Side-chain changes in a minibinder against HypC

The target is the bacterial hydrogenase maturation factor HypC.

Target sequence: MCLGIPGRIVTIDDVEKKLATVDVSGVKRQVNVACVVNDAHPIESCVGDWVLIHVGFAMSRIDEAEAAETLKILNELGEAQAEIEAMRLSGAI

Starting binder sequence: GLKRVIKEVIEEIKRILKEKFGIKEPSIKIYKPELEGRKVTIIEISGFDKKRKRKVRINVFIEIIDGYYDIDIYVRIKGPKFELISFAIVIPIQ

Structure prediction before any mutation:
Amino acid sequence: MCLGIPGRIVTIDDVEKKLATVDVSGVKRQVNVACVVNDAHPIESCVGDWVLIHVGFAMSRIDEAEAAETLKILNELGEAQAEIEAMRLSGAI
Amino acid sequence: GLKRVIKEVIEEIKRILKEKFGIKEPSIKIYKPELEGRKVTIIEISGFDKKRKRKVRINVFIEIIDGYYDIDIYVRIKGPKFELISFAIVIPIQ
């Protein structure tokens, strides 16, 4: 069981597979971003977007203020290790 | 099967959105992406609570693992305050 972790898309790795490198508090991980790409927002325009990440998948696009508030809440609840969990991107649930 | 689980989760979330937030016709998007052979279902359900001026977004993540549906749900409520609620449900496949 993991909370969604904010991260920022920094590079597009595979347009066809919808893979991007996301920066999660200084740690970079490859993430499937299919859920945040559509005709109005193609994958090439996603660099710089904030996304909510769960076990290697972007769940939703969020704005920077929402990302900051989410990280603040996670830190207040003792979720500092959430960044480490996002780094592993393992099959752990 | 999986189609039934998806339908039931969506219907329950729609009921809660109507009853607790006054949201009668939420936006619903369903995605089935893959990552390294893992196939998952991601559902985004969203709407606006006009009475309390709050945007509600709910993300559902469903994966089949070792004979179970593993369901993670994230509720984000953005208004004068920002609220997060998360929980998990595990359902045996039968």
């Amino acid at each position: 069981m993991c909370l969604g972790i904010p991260g920022r898309i920094v590079t597009i790795d595979d347009v066809e597979k919808k893979l991007a490198t996301v920066d999660v508090s200084g740690v970079k991980r490859q993430v499937n971003v299919a859920c945040v790409v559509n005709d109005a927002h193609p994958i090439e325009s996603c660099v710089g977007d904030w996304v909510l990440i769960h076990v290697g998948f972007a769940m939703s696009r969020i704005d920077e203020a929402e990302a900051a508030e989410t990280l603040k809440i996670l830190n207040e609840l003792g979720e500092a290790q959430a960044e480490i969990e996002a780094m592993r991107l393992s099959g752990a649930i | 099967g999986l189609k039934r689980v998806i339908k039931e989760v969506i219907e329950e979330i729609k009921r809660i959105l109507k009853e607790k937030f006054g949201i009668k016709e939420p936006s619903i998007k369903i995605y089935k992406p893959e990552l390294e052979g893992r196939k998952v279902t991601i559902i985004e359900i969203s709407g606006f609570d006009k009475k309390r001026k709050r945007k509600v977004r709910i993300n559902v993540f469903i994966e089949i693992i070792d004979g179970y549906y593993d369901i993670d749900i994230y509720v984000r409520i953005k208004g004068p305050k920002f609220e997060l609620i998360s929980f998990a449900i595990v359902i045996p496949i039968q």

All structures here are computed rather than measured, so every effect on binding is a prediction.

(1) Changing binder Ile42 to Tyr, in the second strand, is disfavored by the calculation. Isoleucine rests against the target's hydrophobic Cys35, Phe57 and Met59. The larger phenol may not fit there, but the variant cannot be placed reliably on the target, so crowding is only an inference.

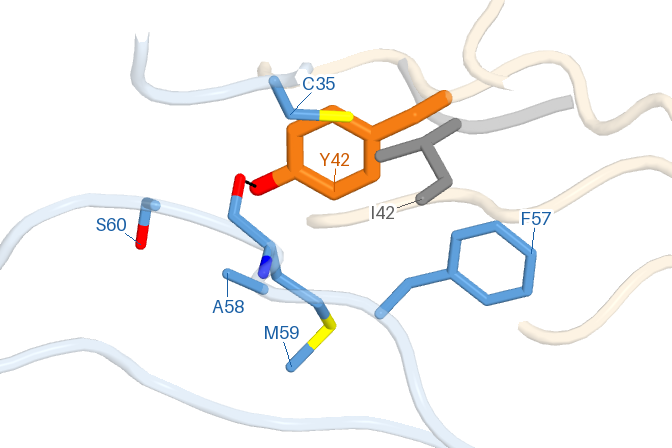
Binder Ile42 to Tyr, with the old side chain gray, the new one orange, and target Cys35, Phe57, Ala58, Met59 and Ser60 blue. These views use one predicted model apiece and draw its polar contacts as dashes; the description keeps to bonds found in a majority of the models.

(2) With Phe61 to Leu, in the binder's third strand, computed binding goes down. The phenyl ring covers target His54, Val55, Phe57 and Met59. Leucine probably covers less of this patch, although the variant's own contacts are uncertain.

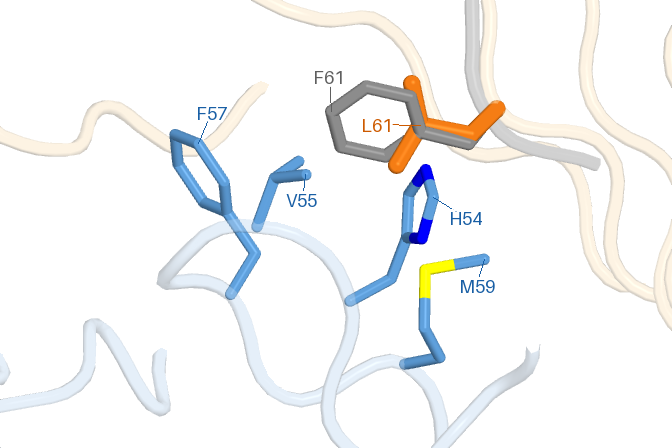
Binder Phe61 to Leu, overlaid on the incumbent's pose, with target His54, Val55, Phe57 and Met59.

(3) Together, binder Tyr31 to Gln and Lys78 to Glu have a negative predicted effect. Tyr31, in the first strand, lies against target Cys35, and Lys78, in the fourth, forms a salt bridge with target Asp63. Lost packing or charge repulsion could be responsible, but the changes are not separated and the variant has no dependable pose.

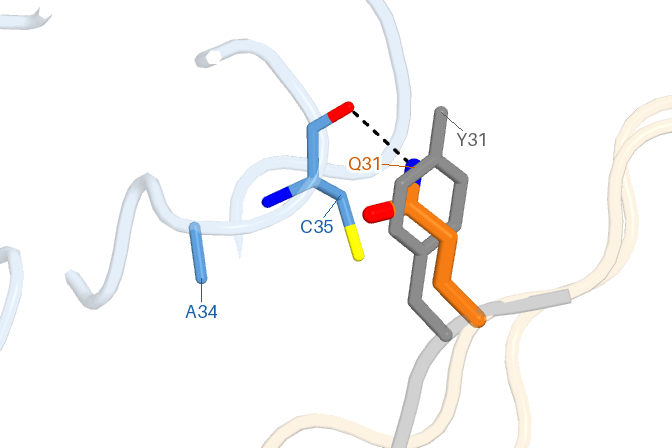
Binder Tyr31 to Gln beside target Ala34 and Cys35.

(4) The modelled interaction gets weaker when binder Tyr31 to Leu is combined with Glu34 to Gly. In the incumbent, Tyr31 touches target Cys35, and the loop residue Glu34 hydrogen-bonds through its backbone to target Asn32. Leucine might pack differently, and glycine might loosen the loop, but with the variant's placement unresolved neither can be singled out.

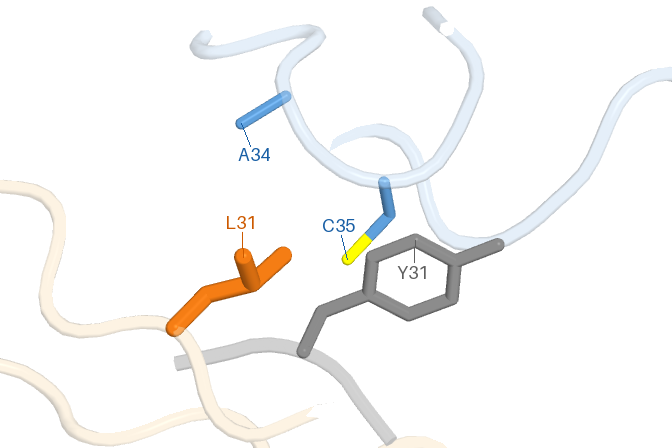
Binder Tyr31 to Leu beside target Ala34 and Cys35.

(5) Computed binding goes up with Tyr74 to Phe, in the binder's fourth strand, and this variant becomes the incumbent. The ring still contacts target Cys2, Leu3, Gly4, His54 and Met59, but the hydroxyl's hydrogen bonds to His54 and the Cys2 backbone disappear. Binder Ser86 now bonds to that backbone instead. This largely nonpolar site plausibly suits a ring that need not bury a hydroxyl.

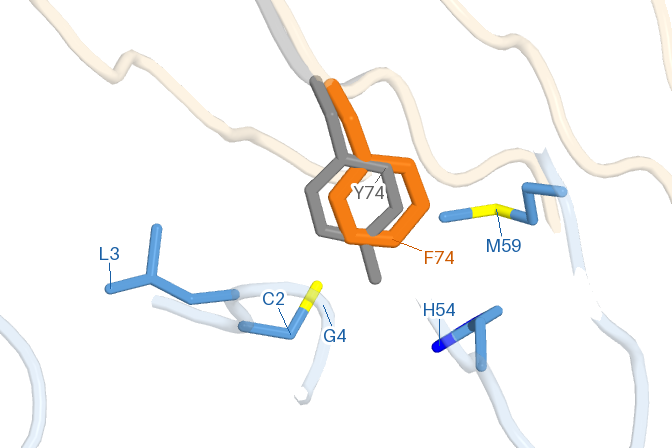
Binder Tyr74 to Phe among target Cys2, Leu3, Gly4, His54 and Met59.

(6) The variant pairing binder Glu34 to Gln with Phe82 to Ala is strongly disfavored by the calculation. In the incumbent, the Glu34 backbone bonds to target Asn32, while Phe82, in the fifth strand, lies along the target helix at Glu66, Glu69 and Ile73. Alanine cannot span that surface, and glutamine removes a loop charge. No trustworthy pose emerges, and each change's share remains unknown.

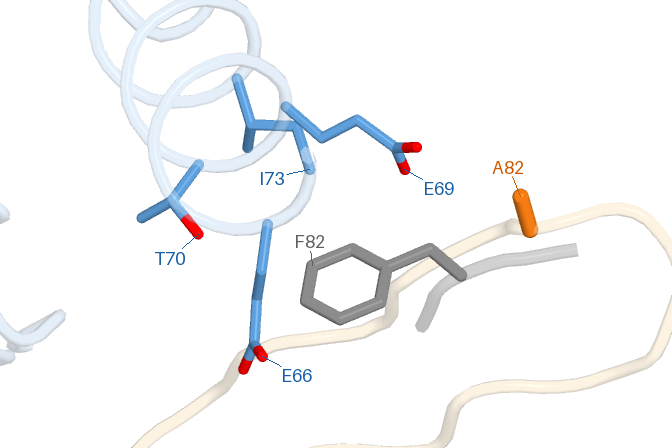
Binder Phe82 to Ala, overlaid on the incumbent's pose, with target Glu66, Glu69, Thr70 and Ile73.

(7) Leu84 to Tyr, in the binder's fifth strand, makes the modelled interaction much stronger and is carried forward. Leucine touches target Leu3, Thr70 and Ile73. Tyrosine gives up Ile73 but reaches the target's Gly4 backbone with a hydrogen bond, while binder Asn59 gains a bond to target Ser60. The benefit may come from engaging a backbone polar group in the target's N-terminal loop while retaining nearby packing.

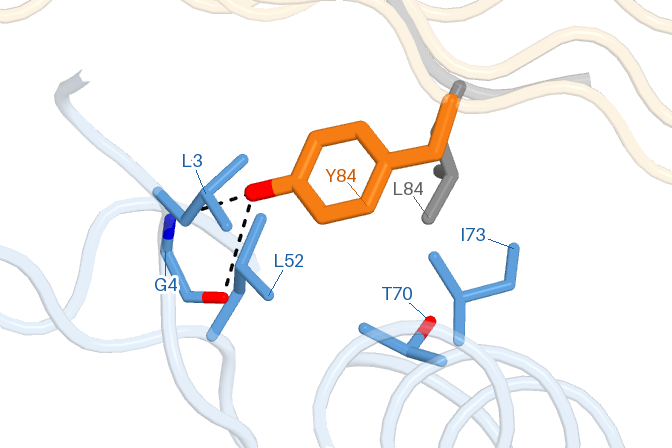
Binder Leu84 to Tyr with target Leu3, Gly4, Leu52, Thr70 and Ile73.

(8) For Glu44 to Asn, in the binder's second strand, the predicted effect is positive, and the change joins the incumbent. Glutamate hydrogen-bonds to target Ser60, whereas asparagine bonds to the backbone of target Met59. A short, neutral amide seems better matched to this target strand. Neighboring contacts also shift: binder Pro33 gains packing on target Cys35, binder Ile42 leaves target Phe57, and binder Tyr31 and Asn59 lose their bonds to the target backbone.

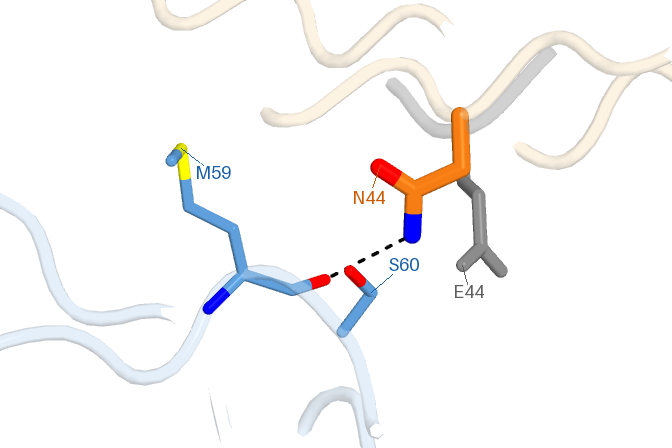
Binder Glu44 to Asn beside target Met59 and Ser60.

(9) Computed binding goes down sharply with Asn59 to Leu, in the binder's third strand. Asparagine packs against target Met59 and hydrogen-bonds to Ser60. Leucine, similar in size, touches both but cannot make that bond. Binder Asn44 also loses its bond to the target's Met59 backbone, suggesting a disturbed polar network for which new hydrogen bonds from binder Arg57 do not compensate.

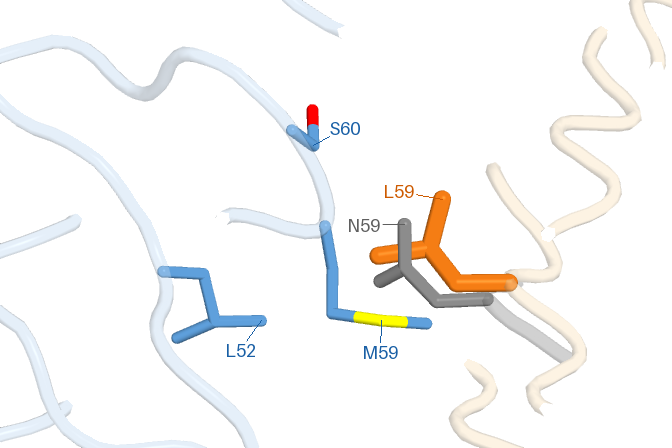
Binder Asn59 to Leu with target Leu52, Met59 and Ser60.

(10) Changing binder Phe82 to Trp weakens the modelled interaction. Phenylalanine contacts Glu66, Glu69, Thr70 and Ile73 on the target helix, whereas tryptophan keeps only the glutamates. Binder Lys78 also loses its salt bridge to target Glu69, and binder Tyr84 leaves target Leu3. The bulkier indole apparently sits less well along the helix.

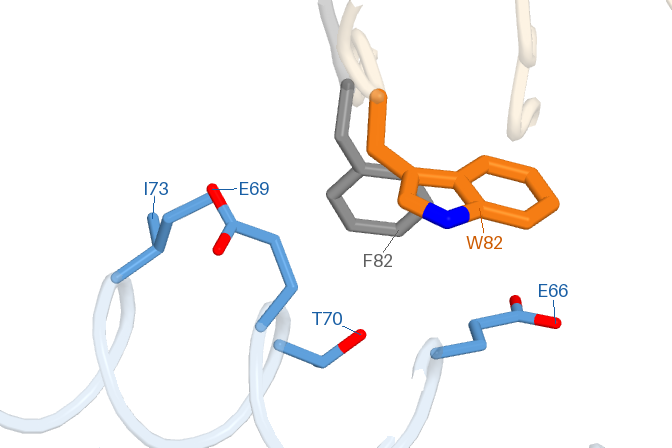
Binder Phe82 to Trp against target Glu66, Glu69, Thr70 and Ile73.

(11) Tyr84 to Leu together with Ser86 to Gln, both in the binder's fifth strand, is favored by the calculation, and both changes are kept. The restored leucine gives up tyrosine's contacts with target Leu3 and Gly4 and lies against Thr70, Ile73 and Leu74. Gln86 trades serine's bond to the target's Cys2 backbone for packing on Gly4 and a bond to its backbone. The pair appears to divide the work, with leucine covering the helix and glutamine holding the loop, though neither earns the credit alone.

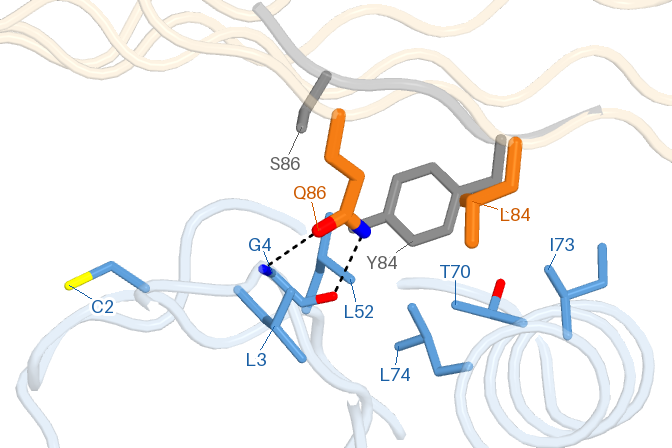
Binder Tyr84 to Leu and Ser86 to Gln with target Cys2, Leu3, Gly4, Thr70, Ile73 and Leu74.

(12) Binder Asn44 to Gly has a negative predicted effect. The hydrogen bond to the target's Met59 backbone vanishes, and glycine makes no lasting contact. Binder Asn59 picks up a bond to that backbone, but binder Leu84 and Gln86 lose some packing. The missing amide, perhaps with glycine's low preference for strands, may explain the result.

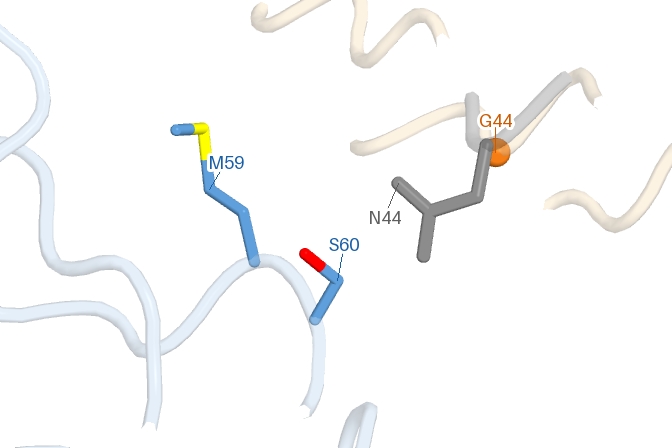
Binder Asn44 to Gly beside target Met59 and Ser60.

(13) Arg76 to Ala, in the binder's fourth strand, leaves computed binding about level, and the incumbent retains arginine. The salt bridge to target Glu66 gives way to a glancing contact. Meanwhile binder Phe74 reaches target Leu52, and binder Lys78 switches from target Glu69 to Asp63. Either such adjustments offset the loss, or the bridge contributes little.

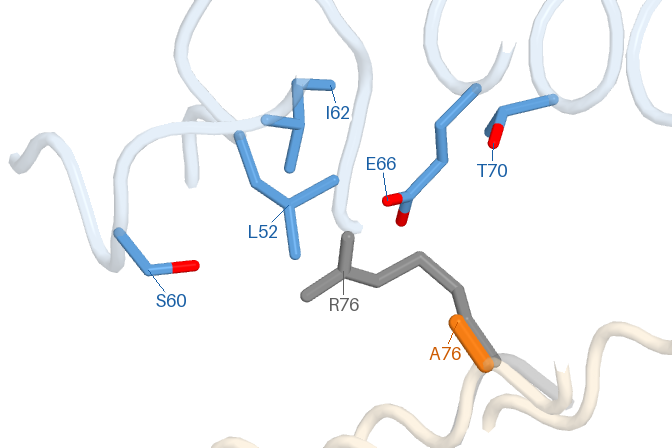
Binder Arg76 to Ala with target Leu52, Ser60, Ile62, Glu66 and Thr70.

(14) With binder Asn44 to His, the modelled interaction gets much weaker. Histidine preserves the bond to the target's Met59 backbone and adds packing on Cys35 and Ser60, so its own contacts do not explain the result. The ring may displace other parts of the binder, since Pro33 and Gln86 lose some packing and Lys78 loses its salt bridge.

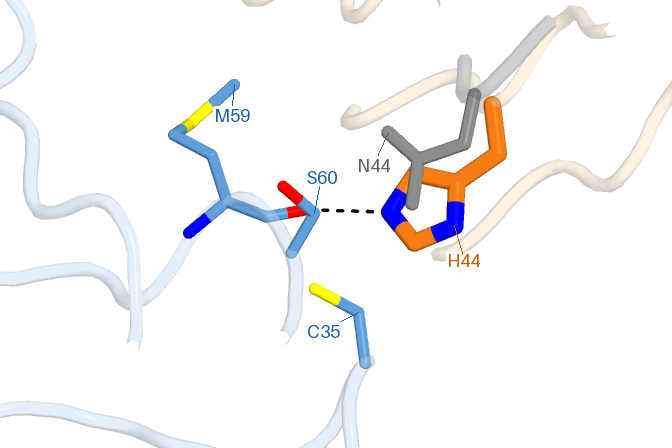
Binder Asn44 to His with target Cys35, Met59 and Ser60.

(15) Binder Asn59 to Leu, now in the incumbent carrying Leu84 and Gln86, is disfavored by the calculation. The hydrogen bond to target Ser60 again becomes simple packing, and this time binder Gln86 loses its bond to the target's Gly4 backbone. The penalty is milder than before, but its recurrence suggests that this position needs a polar side chain.

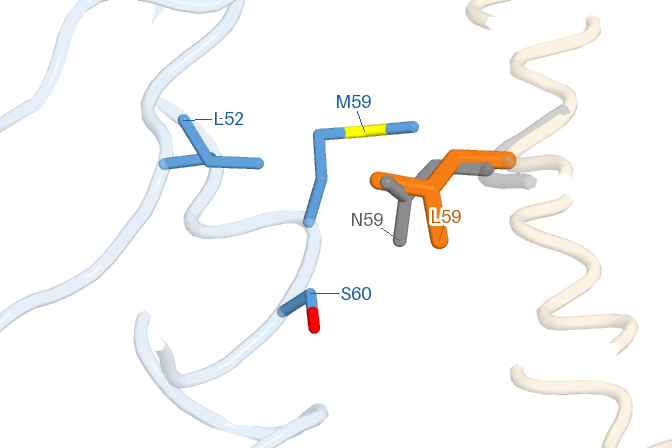
Binder Asn59 to Leu near target Leu52, Met59 and Ser60.

(16) The predicted effect of Leu35 to Phe, in a binder loop, is roughly neutral, so leucine stays. Both side chains touch target Gly56 and Phe57, and phenylalanine also reaches Leu19, Gln30, Val31 and Asn32. However, binder Glu34 loses its backbone hydrogen bond to target Asn32, which may cancel any benefit of the wider contact.

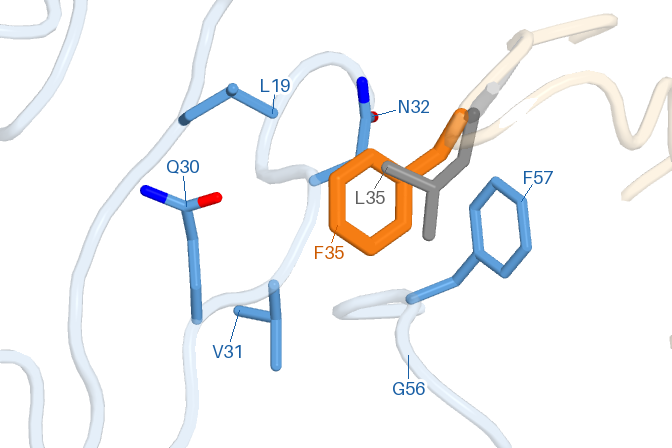
Binder Leu35 to Phe with target Leu19, Gln30, Val31, Asn32, Gly56 and Phe57.

The best design overall is variant 11, whose predicted binding is much stronger than that of the start. It carries Glu44 to Asn, Tyr74 to Phe and Ser86 to Gln, with position 84 back at leucine.

Final binder sequence: GLKRVIKEVIEEIKRILKEKFGIKEPSIKIYKPELEGRKVTIINISGFDKKRKRKVRINVFIEIIDGYYDIDIFVRIKGPKFELIQFAIVIPIQ

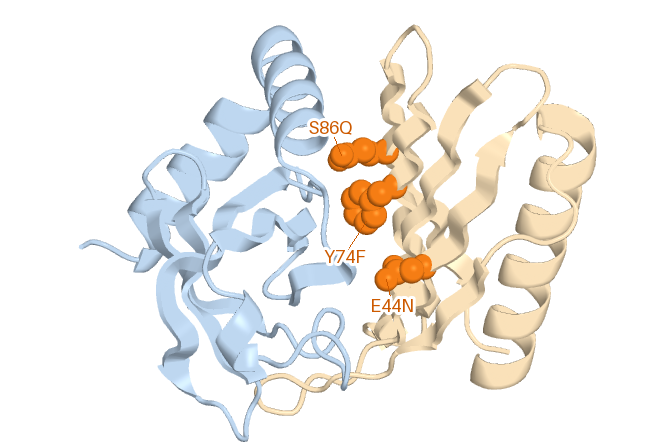
The final complex, with the target pale blue, the binder pale orange, and side chains that differ from the start as orange spheres.

Against HypC, the predictions favor an aromatic center, with binder Phe61 and Phe74 over target His54 and Met59, and hydrophobic cover of the target helix by binder Phe82 and Leu84. They also favor a hydrogen bond to the target's Gly4 backbone, supplied by binder Tyr84 or, preferably, by Gln86 paired with Leu84. At binder positions 44 and 59 they prefer short amides that bond to the target's Met59 backbone and to Ser60. Binder position 76 tolerates alanine, and position 35 phenylalanine, without predicted gain. The binder changes to avoid, by these calculations, are larger rings at 42, 44 or 82, glycine at 44, and leucine at 59 or 61.